Antibody Fv substitutions at a helical site on a KTSC domain-containing protein

An arginine on one of the target's helices stands at the meeting point of the binder's heavy chain (HC) and light chain (LC). The target is a KTSC domain-containing protein, possibly just one domain of it, and the binder is an antibody Fv. None of these designs has been made or assayed, so every structure and binding effect is a prediction.

Target: MNLKPVSSSRMNAVGWENNTMFIKFKDGSVYAYMNVSESHYIDFINSPSLGSALARFDKIHPYHRV

Starting Fv: VH: QVQLVESGGGLVQPGGSLRLSCAASGLTFSEYLFNWVRQAPGKGLEWVSVITLNGNAYYADSVKGRFTISRHNSKNTLYLEMNSLRPEDTAVYYCARFLSVTIFGMGVWGQGTTVTVSS VL: DIQLTQSPSSLSASVGDRVTITCQASQDIGDFLNWYQQKPGKAPKLLIYDATNLHTGVPSRFSASGSGTDFTFTISSLQPEDIATYYCQHDYLSREITFTFGGGTKVEIK

Numbering is sequential along each chain and follows no antibody scheme. The arginine is target Arg56. It forms salt bridges with LC Asp50 and Asp91, while HC Phe104, LC Phe32 and LC Leu93 pack against it. Nearby, CDR-H3 rests on target His40, Phe57 and Ile60, and CDR-L3 meets target Lys59. Each variant is built on and compared with the template, the best design so far.

HC p.Val101Met/p.Thr102Tyr, in CDR-H3, has a strongly negative predicted effect. In the template, HC Val101 packs on target His40, Phe57 and Ile60. HC Thr102 lies against target Asp43, Ala53 and Phe57 and makes a backbone hydrogen bond with Arg56. The variant has no reliable pose. Both new side chains are larger, so crowding is plausible, though either could be responsible.

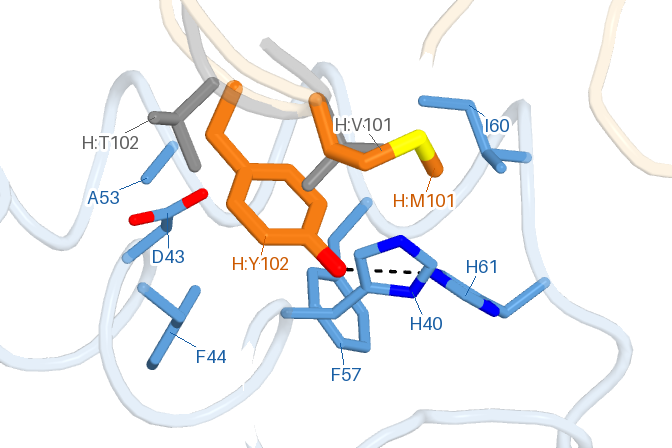
HC p.Val101Met/p.Thr102Tyr near target His40, Asp43, Phe57 and Ile60, with old side chains in gray, new ones in orange and target residues in blue. These views use one predicted model apiece and draw its polar contacts as dashes; the text goes by what most predictions agree on, which may be fewer bonds.

With HC p.Leu53Ile/p.Phe104Ile, the modelled interface deteriorates sharply. HC Leu53 in CDR-H2 normally touches target His40, and HC Phe104 in CDR-H3 covers target Arg56. Isoleucine branches closer to the backbone than leucine and lacks phenylalanine's flat ring. The Fv can no longer be placed with confidence, and the two effects cannot be separated.

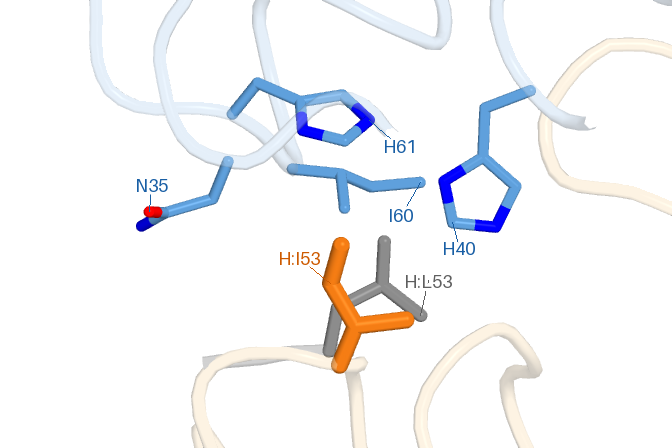
HC p.Leu53Ile near target His40 and Ile60.

HC p.Phe104Ser/LC p.Ser94Tyr is expected to be a much weaker binder. Serine at HC 104 removes the ring from target Arg56, while tyrosine adds bulk in CDR-L3, where LC Ser94 makes a backbone hydrogen bond with target Lys59. No dependable pose emerges to show which matters more.

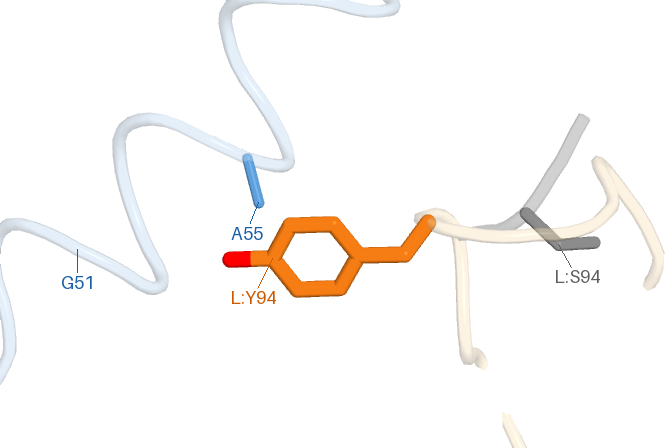
LC p.Ser94Tyr, laid onto the earlier design's pose, near target Gly51 and Ala55.

For HC p.Ser100Tyr alone, the predicted effect is strongly negative. This CDR-H3 serine only grazes target Asp43, yet tyrosine leaves the binding mode uncertain. A residue with little contact may still have little room, or may help shape the loop.

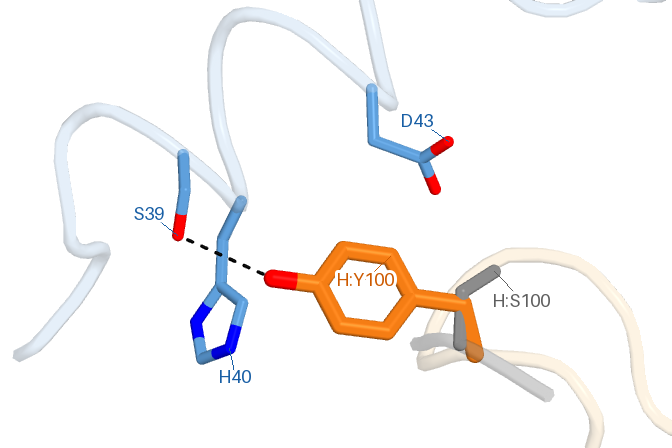
HC p.Ser100Tyr near target Ser39, His40 and Asp43.

The single substitution HC p.Thr102Asp makes the modelled interface deteriorate severely. The threonine fits among target Asp43, Ala53 and Phe57, whereas the aspartate variant finds no convincing pose. A carboxylate here would probably be partly buried beside another acid, paying for both lost water and charge repulsion.

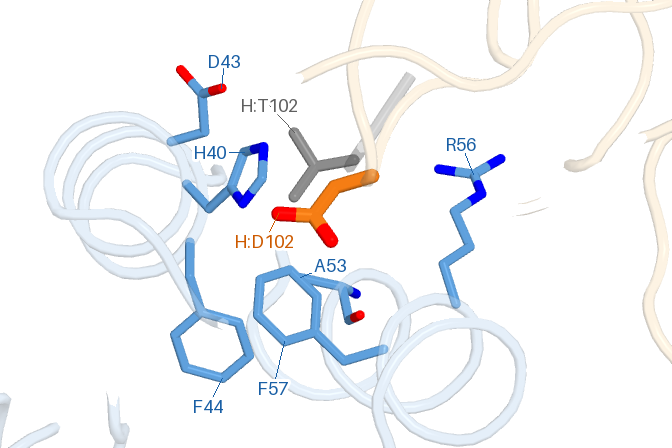
HC p.Thr102Asp, laid onto the earlier design's pose, near target Asp43, Ala53 and Phe57.

A much weaker binder is predicted from HC p.Tyr58Arg/p.Val101Pro, and its placement is unreliable. HC Tyr58 in CDR-H2 just brushes target Lys59, so arginine would bring like charges together. Proline restricts the CDR-H3 backbone where valine packs on target His40, Phe57 and Ile60. Either could account for the loss.

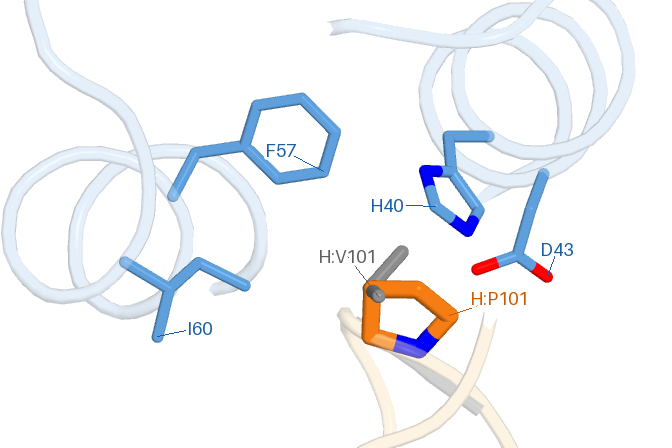
HC p.Val101Pro near target His40, Phe57 and Ile60.

With LC p.Asn53Arg, the modelled interface improves. The CDR-L2 asparagine has no consistent target contact, but arginine packs on target Pro48 in a loop. The benefit appears to come from reach, with a long side chain adding contact at the edge of the site. This variant becomes the template.

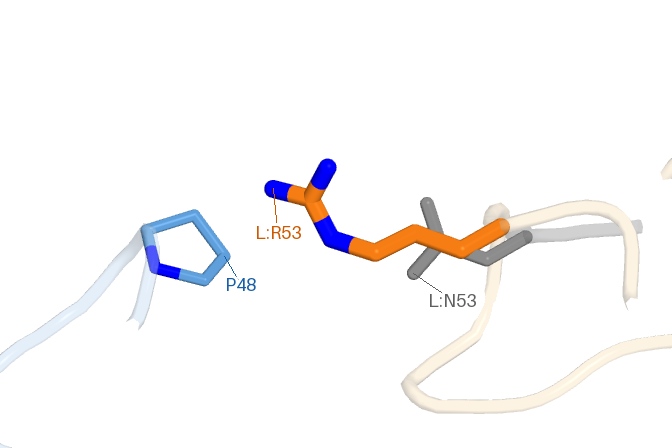
LC p.Asn53Arg beside target Pro48.

The predicted effect of HC p.Val101Met/LC p.Leu93Ile is heavily negative. It alters both the valine on target His40, Phe57 and Ile60 and the CDR-L3 leucine on target Arg56 and Lys59, and no trustworthy pose results. Methionine at HC 101 has now fared badly with two different partners, which casts suspicion on it without isolating it.

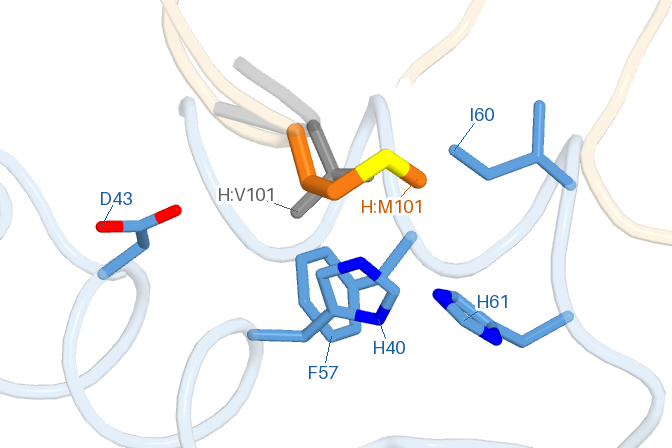
HC p.Val101Met near target His40, Phe57 and Ile60.

HC p.Phe104Leu, on its own, is expected to be a far weaker binder. Leucine keeps the position hydrophobic, but the packing on target Arg56 gives way to an uncertain pose. Aromatic rings can stack with arginine's guanidinium group, and losing that would also fit the earlier isoleucine and serine variants.

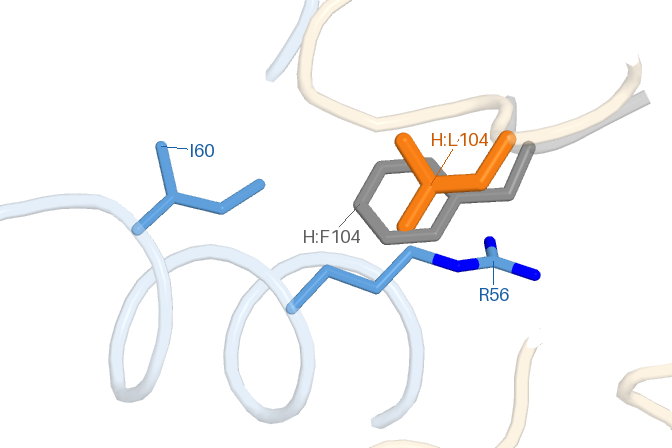
HC p.Phe104Leu near target Arg56 and Ile60.

HC p.Leu33Pro/p.Asn54Asp leaves the modelled interface about as good as before. In CDR-H1, proline keeps only a trace of leucine's contact with target Ile60. In CDR-H2, aspartate retains asparagine's packing on target Pro62 and adds a hydrogen bond to target Asn35. The loss and gain may cancel, and the template is unchanged.

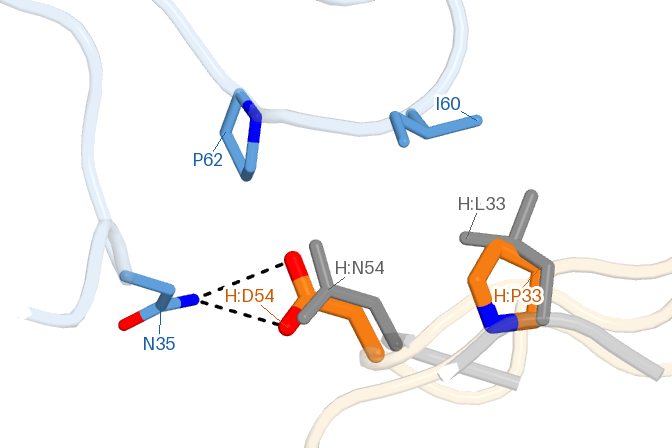
HC p.Leu33Pro/p.Asn54Asp near target Asn35, Ile60 and Pro62.

LC p.Asp91Glu/p.Arg95Glu, in CDR-L3, has a strongly positive predicted effect. LC Glu91 keeps the salt bridge to target Arg56 with a longer side chain, and LC 95 stays at the fringe of target Lys59 with its charge reversed. Elsewhere, HC Asn54 gains a hydrogen bond to the backbone of target Ile60, and LC Leu93 gains packing on target Ala55. Better salt-bridge geometry and relief of repulsion are both plausible, so the credit belongs to the pair. Both are carried forward.

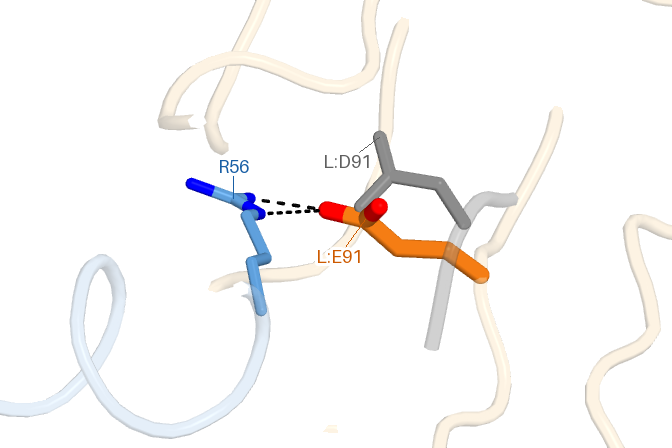
LC p.Asp91Glu beside target Arg56.

For HC p.Thr102Val/p.Gly107Asp, the predicted effect is essentially neutral. Valine, similar in shape to threonine, reproduces its packing on target Asp43, Phe44, Ala53 and Phe57 and its backbone hydrogen bond with Arg56, suggesting that the hydroxyl is dispensable. HC 107 in CDR-H3 makes no regular target contact as either residue, and HC Phe104 loses a contact it has in this template with target Ile60. Neither substitution is kept.

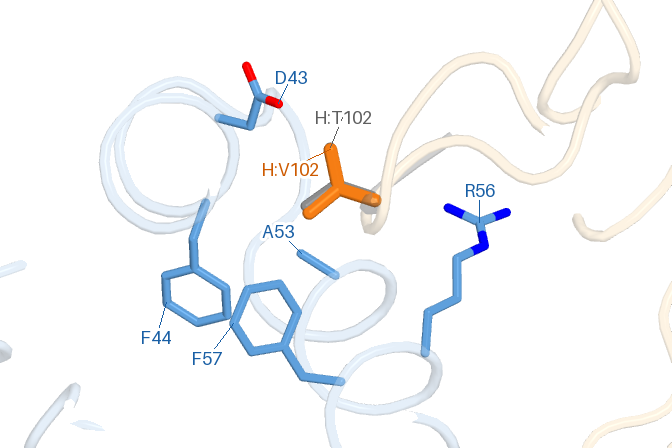
HC p.Thr102Val near target Asp43, Phe44, Ala53 and Phe57.

The modelled interface deteriorates with HC p.Thr52Asp/p.Val101Ile. HC 52 in CDR-H2 skims target Lys59 before and after, without forming a salt bridge, and isoleucine meets target His40, Phe57 and Ile60 just as valine does. The contacts do not explain the decline.

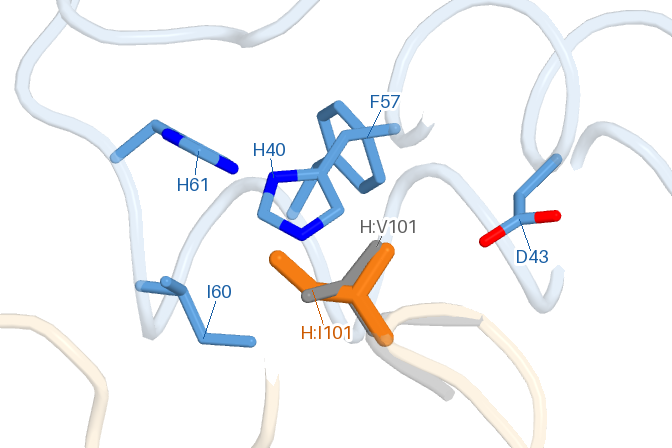
HC p.Val101Ile near target His40, Phe57 and Ile60.

HC p.Ser100Asn/LC p.Leu93Val is predicted to be a weaker binder. Asparagine makes fuller contact with target Asp43 than serine does, but the shorter valine gives up leucine's packing on target Ala55 and Arg56 and lies against Lys59 instead. HC Asn54 and Phe104 also lose their contacts with target Ile60. These losses seem to outweigh the gain, although either substitution could drive them.

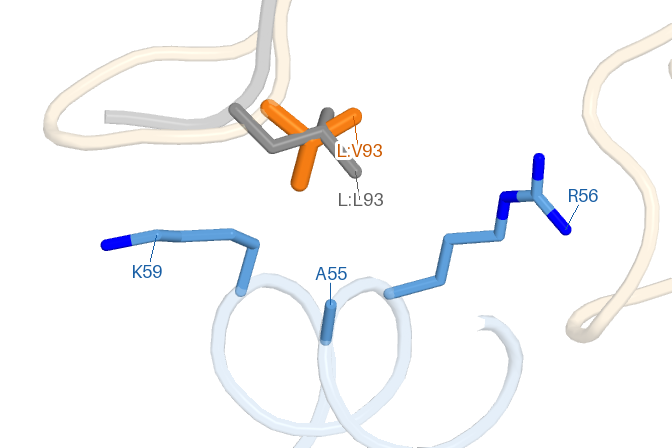
LC p.Leu93Val near target Ala55, Arg56 and Lys59.

With HC p.Ile103Val/LC p.Tyr92Asp, the predicted effect is positive. HC 103 in CDR-H3 remains marginal to target Arg56, and LC 92 in CDR-L3 has no stable target contact in either form. The visible change is next door, where backbone hydrogen bonding with target Lys59 passes from LC Ser94 to LC Leu93 and Glu95. CDR-L3 may settle differently, and added negative charge may suit this basic patch, but neither substitution is isolated. Both enter the template.

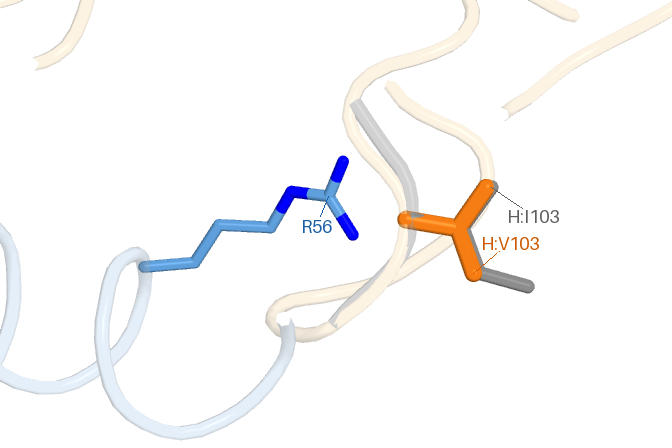
HC p.Ile103Val near target Arg56.

HC p.Phe104Ile/LC p.Phe32Met is expected to bind far more weakly. Isoleucine still touches target Arg56 but loses Ile60. In CDR-L1, phenylalanine packs on target Ser52 and Arg56, whereas methionine only grazes Ala55 and Arg56. Stripping aromatic rings from around the arginine is the likely cost, although the share due to LC 32 is unknown.

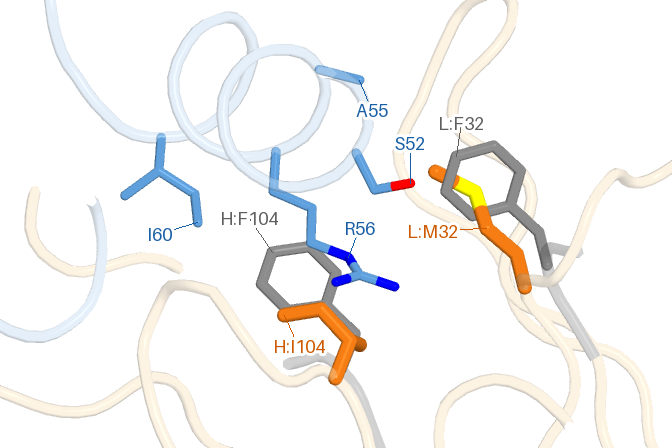
HC p.Phe104Ile/LC p.Phe32Met near target Ser52, Ala55, Arg56 and Ile60.

The best design overall carries HC p.Ile103Val and LC p.Asn53Arg/p.Asp91Glu/p.Tyr92Asp/p.Arg95Glu. Its interface is modelled with confidence, and it is expected to be a much stronger binder than the starting Fv.

Final Fv: VH: QVQLVESGGGLVQPGGSLRLSCAASGLTFSEYLFNWVRQAPGKGLEWVSVITLNGNAYYADSVKGRFTISRHNSKNTLYLEMNSLRPEDTAVYYCARFLSVTVFGMGVWGQGTTVTVSS VL: DIQLTQSPSSLSASVGDRVTITCQASQDIGDFLNWYQQKPGKAPKLLIYDATRLHTGVPSRFSASGSGTDFTFTISSLQPEDIATYYCQHEDLSEEITFTFGGGTKVEIK

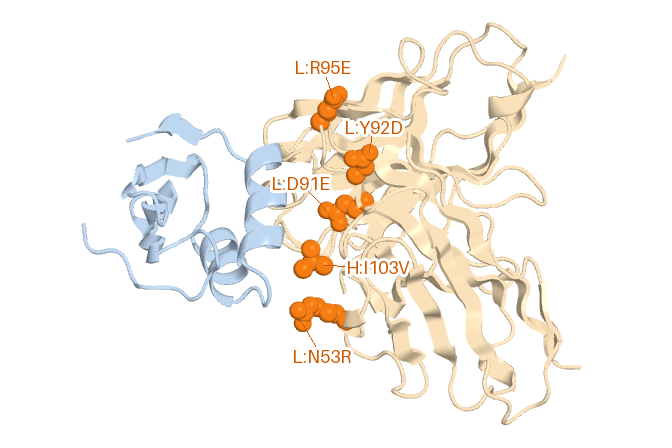
The whole final complex, with the target in pale blue, the binder in pale orange and side chains that differ from the start as orange spheres.

The predictions favor a binder that surrounds target Arg56 with acids and aromatic rings: aspartate at LC 50, glutamate at LC 91, and phenylalanine at HC 104 and LC 32, with the clearest evidence for HC 104. On the patch around target Phe57, they favor compact, uncharged, branched side chains, namely valine at HC 101 and threonine or valine at HC 102, next to a small residue at HC 100. The best model also keeps leucines at HC 33 and HC 53 on target Ile60, and HC Glu31 hydrogen-bonded to target Ser39 and His40.

Along target Ala55 and Lys59, the favored arrangement is leucine at LC 93 within a more acidic CDR-L3, while arginine at LC 53 extends the interface to target Pro48. The predictions argue against tyrosine at HC 100, aspartate at HC 102 and loss of the ring at HC 104. Replacing HC Val101 or LC Leu93 also looks risky, although those substitutions appear only in combination with others.